Ranking antibody variants against an Ammoniphilus HTH domain

An isoleucine closes the target sequence shown here, and in the starting design aromatic and positively charged antibody side chains gather around it. The target is an HTH domain-containing protein from Ammoniphilus, and the binder is an antibody Fv. Every structure described, and every rise, fall or tie in binding, is computed rather than measured.

Target sequence: MNPNERMVTRIKSIYYYLKKKGNDVHSTELAEEFGYTTRTIQRDLKTLEYNNLIKNTGKGKWVVI

Starting design: VH: QVQLVQSGAEVKKPGASVKVSCKASGYTLADYYLNWVRQAPGQGLEWMGWILAKYRLTDYAQKVQGRVTMTADTSTSTAYMDLRSLRSDDTAVYYCARKNPSKTFRALDVWGQGTTVTVSS VL: DIVMTQTPLSLSVTPGQPASISCKSSQSLLNIVGINQLYWYLQKPGQPPQLLIYEASNRFSGVPDRFSGSGSGTDFTLKISRVEAEDVGIYYCMQAIQSPYTFGQGTKVEIK

Binder residues are marked heavy or light and numbered sequentially along each chain. Each round mutates the working design, meaning the best one so far, and is judged against it.

Round 1. Light I35, in CDR-L1, only grazes target Y16. How does predicted binding shift, if at all, with light I35L?

Result: It doesn't shift appreciably, and the working design stays. Leucine makes the same glancing contact, so the branching of this side chain probably matters little.

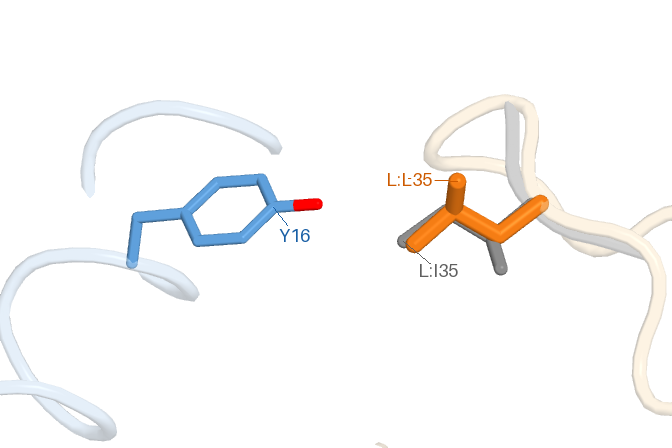
Light I35L is shown with the old side chain in gray, the new one in orange and target Y16 in blue. Dashes in these pictures mark polar contacts in a single prediction; the text goes by what most predictions agree on, which may be fewer bonds.

Round 2. Heavy K54, in CDR-H2, brushes the target loop at G22 and N23. Gain, loss or no change from heavy K54F?

Result: A large predicted loss, so lysine stays. The variant cannot be placed reliably on the target, leaving its contacts unknown. A rigid, nonpolar ring may suit this polar loop less well than a flexible, charged chain.

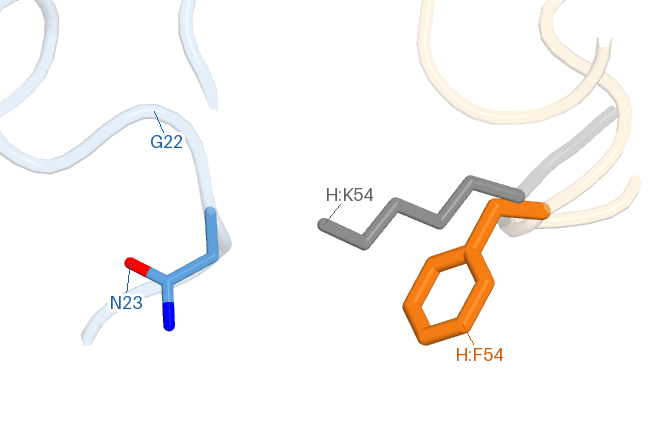
Heavy K54F is laid onto the earlier design's pose beside target G22 and N23.

Round 3. Light I97, in CDR-L3, lies just within reach of target N51 and N52. Does light I97L represent an improvement in binding?

Result: No; predicted binding is neither better nor worse, and the mutation is dropped. Leucine skims target N52. Elsewhere, light V33 picks up target L53 while heavy F105 loses target Y16, small adjustments that may offset each other.

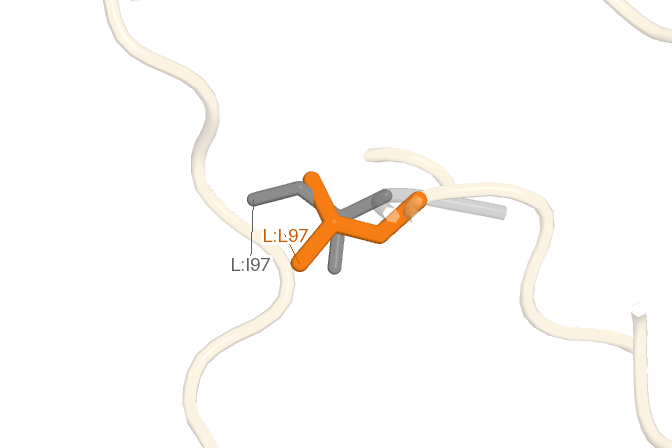
Light I97L is shown with no target residue near enough to be drawn.

Round 4. Heavy R106, in CDR-H3, hydrogen-bonds to the target backbone at N52 and I65. If we introduce heavy R106K, should we expect the binder to improve?

Result: No, expect no meaningful change; arginine stays. Lysine keeps the bond to target N52 and rests against I65 without bonding to it. The light I97 backbone gains a bond to target N52, light V33 replaces light I32 against target L53, and heavy F105 loses target Y16. Either long, positive side chain seems able to serve here.

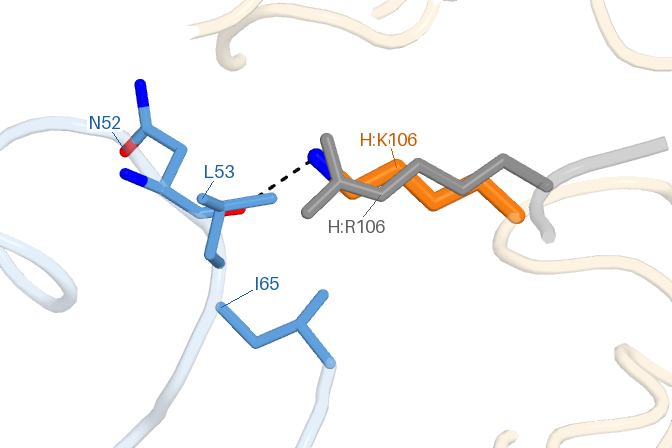
Heavy R106K is shown with target N52, L53 and I65.

Round 5. Light Q98, in CDR-L3, has only marginal contact with target N52. Which way, if any, does binding move with light Q98N?

Result: It is predicted to stay about level, so glutamine remains. The shorter amide forms a hydrogen bond to target N52. That bond may bring little because both partners could otherwise bond to water.

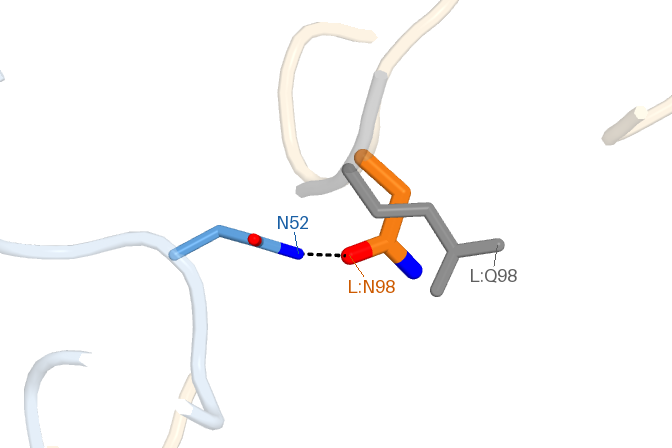
Light Q98N is shown next to target N52.

Round 6. Light V33, in CDR-L1, sits against K12 and Y15 on a target helix, and its backbone hydrogen-bonds to that lysine. Is light V33Q a gain, a loss or no change?

Result: A predicted loss, and valine is kept. No dependable bound arrangement emerges. A compact, nonpolar side chain plausibly fits against the tyrosine ring and the lysine's carbon stem better than a longer, polar one.

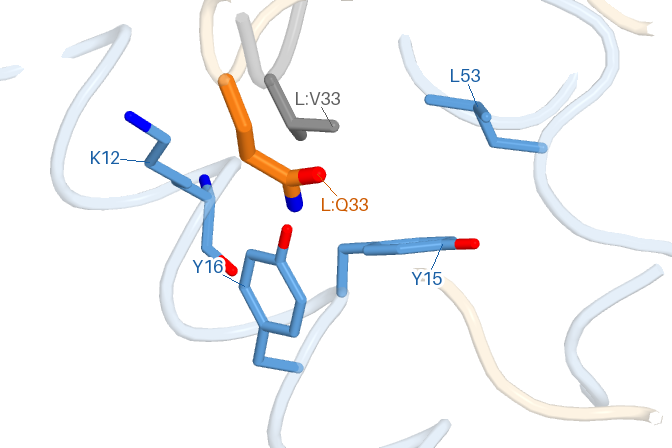
Light V33Q is overlaid on the earlier design's pose with target K12, Y15, Y16 and L53.

Round 7. Heavy Y55, in CDR-H2, hydrogen-bonds to the backbone of target D24 and lies against target D24, T57 and V63. Does heavy Y55F improve binding to the target?

Result: No, it is a predicted regression, so tyrosine stays. Phenylalanine lacks the hydroxyl, and losing its hydrogen bond may matter in this version of the binder. The variant's placement is too uncertain to confirm that.

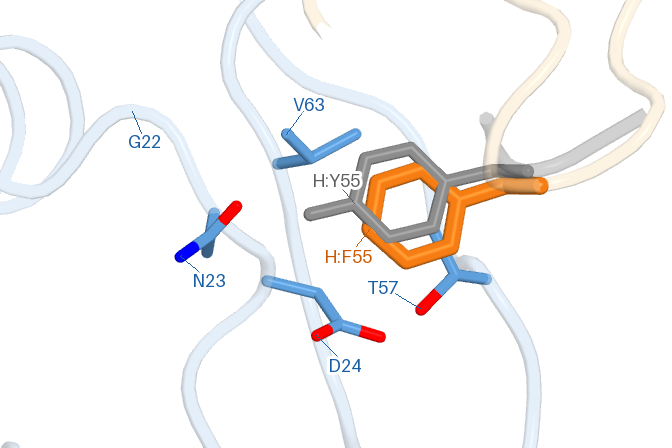
Heavy Y55F is shown among target G22, N23, D24, T57 and V63.

Round 8. Light Q37, in CDR-L1, makes no consistent contact with the target. Should we expect a better binder with light Q37W?

Result: Yes, improvement is expected, and this becomes the working design. Tryptophan settles against target L53, where light V33 also takes over from light I32. The large ring probably reaches nonpolar surface that glutamine leaves uncovered.

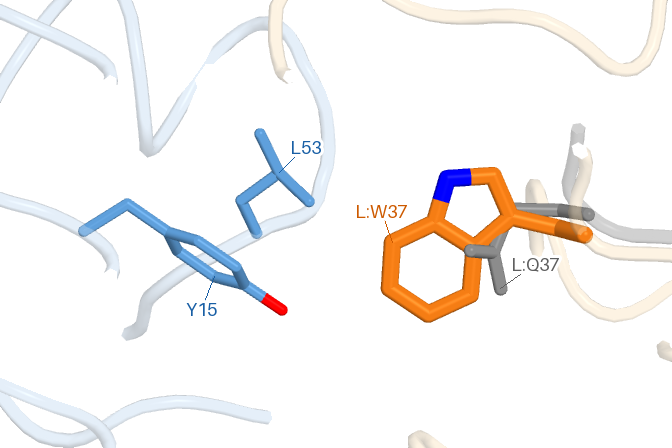
Light Q37W is shown with target Y15 and L53.

Round 9. Heavy L57, in CDR-H2, leans on K55 in a target strand. How does binding shift, if at all, with heavy L57Y?

Result: No real shift is predicted, and leucine remains. Tyrosine leans on the same lysine, so its ring and hydroxyl apparently add nothing useful.

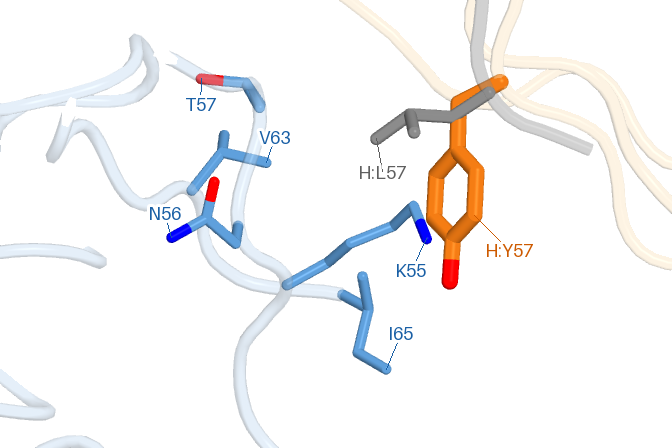
Heavy L57Y is shown near target K55, N56, T57, V63 and I65.

Round 10. Light W37, in CDR-L1, now rests on target L53. Gain, loss or no change from light W37I?

Result: A large predicted loss, so tryptophan is retained. The modelled complex is too uncertain for its contacts to be read. With both glutamine and isoleucine ranking below tryptophan, the position seems to need the ring's reach and broad face as well as nonpolar character.

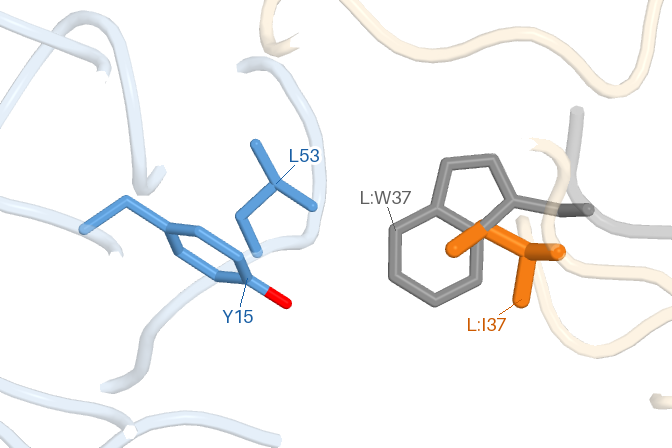
Light W37I is shown beside target Y15 and L53.

Round 11. Heavy L52, in CDR-H2, has no lasting contact with the target. Does heavy L52R represent an improvement in binding?

Result: Yes, a predicted improvement, and it joins light Q37W in the working design. Arginine hydrogen-bonds to target N23 and the backbone of target G22. Heavy Y55 also gains a bond to target N23, while the heavy S102 backbone loses one to target K19. Arginine's length and hydrogen-bond donors likely let it engage a polar loop to which leucine offers nothing.

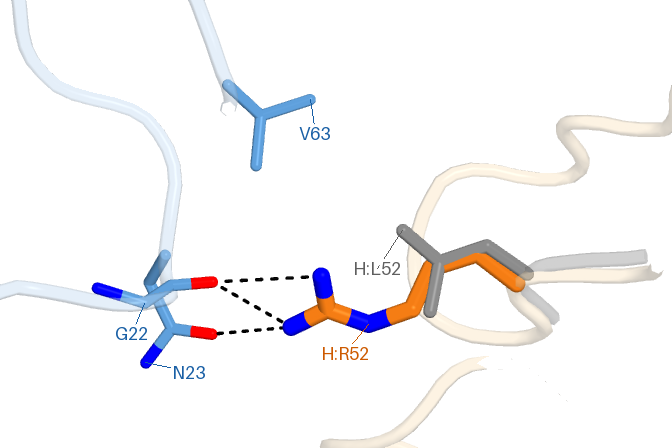
Heavy L52R is shown with target G22, N23 and V63.

Round 12. Heavy F105, in CDR-H3, lies across Y15, Y16 and K19 of the target helix. If we introduce heavy F105G, should we expect the binder to improve?

Result: Yes, a large improvement is expected, and the mutation is carried forward. Glycine only grazes target K19, while heavy S102 gains a hydrogen bond to that residue's backbone. The contacts alone hardly explain so large a gain. Perhaps the ring crowds the helix, or glycine lets the loop take a more favorable shape.

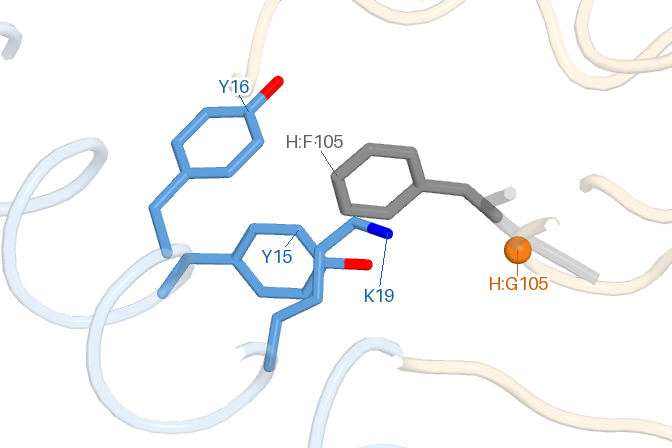
Heavy F105G is shown against target Y15, Y16 and K19.

Round 13. Heavy Y33, in CDR-H1, hydrogen-bonds to the backbone of target V64 and presses against target I65. How, if at all, does heavy Y33V shift binding?

Result: Predicted binding shifts downward, so tyrosine stays. Valine keeps no stable hold on the target. Heavy R52 trades its bond to target N23 for one to the V64 backbone, heavy K54 bonds to target N23, and the heavy P101 backbone loses its bond to target K19. Valine is probably too short, and the rearranged neighbors do not appear to compensate.

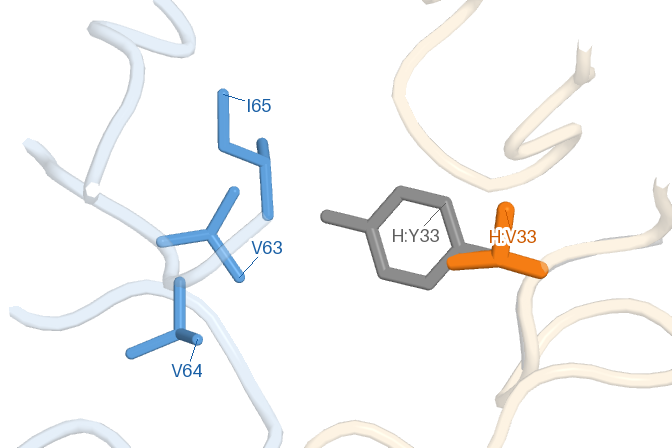
Heavy Y33V is shown with target V63, V64 and I65.

Round 14. Heavy K103, in CDR-H3, makes faint contact with target K19. Does heavy K103Y bring a gain, a loss or no change?

Result: No change is predicted, and lysine stays. Tyrosine's contact is just as faint. A tie between such different side chains suggests that neither contributes much to the interface.

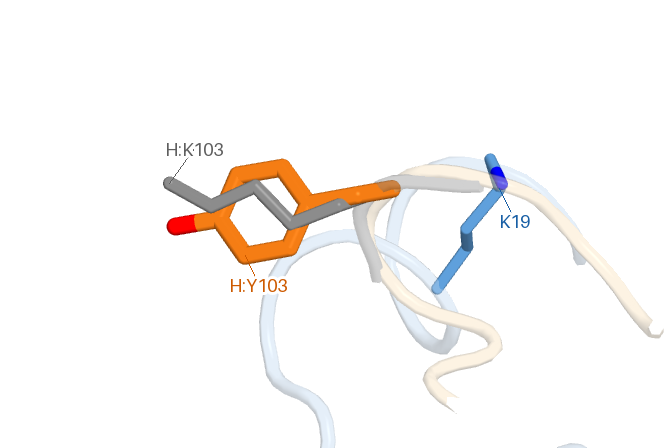
Heavy K103Y is shown near target K19.

Round 15. Heavy P101, in CDR-H3, hydrogen-bonds through its backbone to target K19. Is heavy P101T an improvement in binding?

Result: No; computed binding is about the same, and proline remains. Threonine keeps the bond and adds contact with target V64. Because the bond comes from the main chain, it can plausibly survive a modest change of side chain.

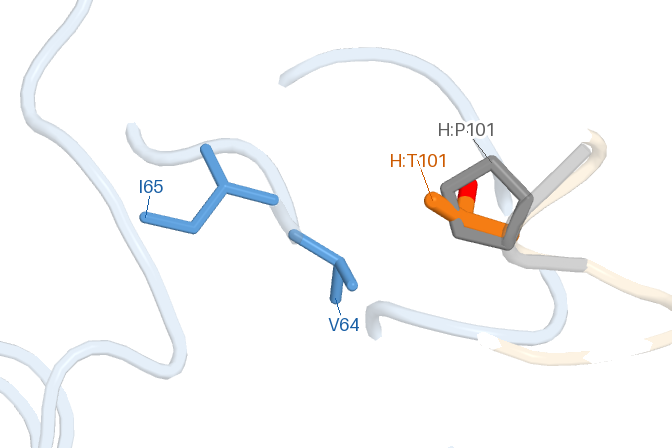
Heavy P101T is shown beside target V64 and I65.

Round 16. Heavy Y55, in CDR-H2, now hydrogen-bonds to target N23 and D24, including the D24 backbone, and still lies against target D24, T57 and V63. Should we expect heavy Y55M to improve the binder?

Result: No, expect no meaningful change; tyrosine is kept. Methionine gives up the hydrogen bonds but fits against target N23, D24, T57 and V63, so the hydroxyl does not seem essential. A flexible chain may adapt where phenylalanine's rigid ring cannot, although round 7 uses a different working design and the comparison is indirect.

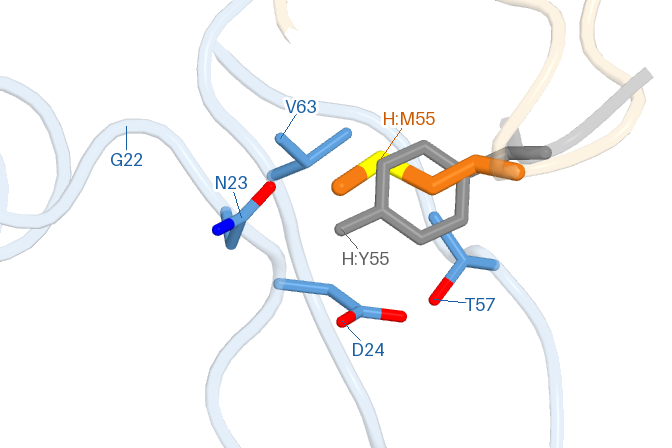
Heavy Y55M is shown among target G22, N23, D24, T57 and V63.

The best design overall combines light Q37W with heavy L52R/F105G. It ranks far above the start in predicted binding, and its interface is modelled with confidence.

Final design: VH: QVQLVQSGAEVKKPGASVKVSCKASGYTLADYYLNWVRQAPGQGLEWMGWIRAKYRLTDYAQKVQGRVTMTADTSTSTAYMDLRSLRSDDTAVYYCARKNPSKTGRALDVWGQGTTVTVSS VL: DIVMTQTPLSLSVTPGQPASISCKSSQSLLNIVGINWLYWYLQKPGQPPQLLIYEASNRFSGVPDRFSGSGSGTDFTLKISRVEAEDVGIYYCMQAIQSPYTFGQGTKVEIK

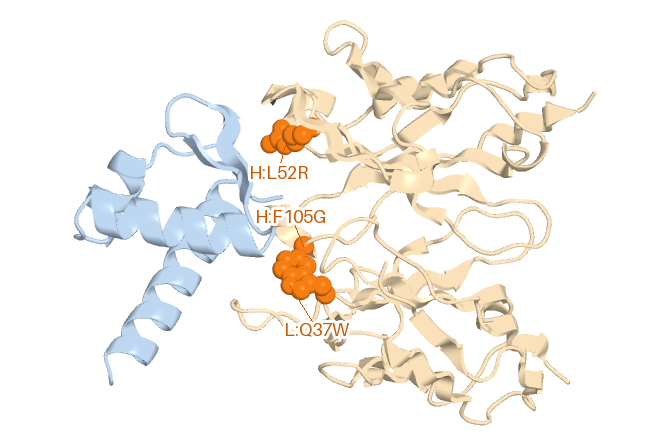
The whole final complex is shown with the target in pale blue, the binder in pale orange and the side chains of light Q37W and heavy L52R/F105G as orange spheres.

What does this target want from a binder? Around target I65, the predictions favor aromatic side chains backed by hydrogen bonds to the target's main chain. Heavy Y33 provides both, heavy W50 (never varied) adds a ring, and heavy 106 accepts arginine or lysine. At the target loop from G22 to D24, they favor long, polar donors, with arginine at heavy 52 and lysine at heavy 54. Beside them, heavy 55 can be tyrosine or methionine, covering target T57 and V63.

On the target patch around Y15 and L53, the predictions favor a broad tryptophan at light 37 and a compact valine at light 33. Near target K19 they favor glycine at heavy 105, with heavy P101 and S102 supplying hydrogen bonds. The substitutions tried at light 35, 97 and 98 and at heavy 57, 101 and 103 make little predicted difference. The choices the predictions disfavor are phenylalanine at heavy 54, 55 or 105, leucine at heavy 52, glutamine at light 33, and smaller replacements for the rings at heavy 33 and light 37.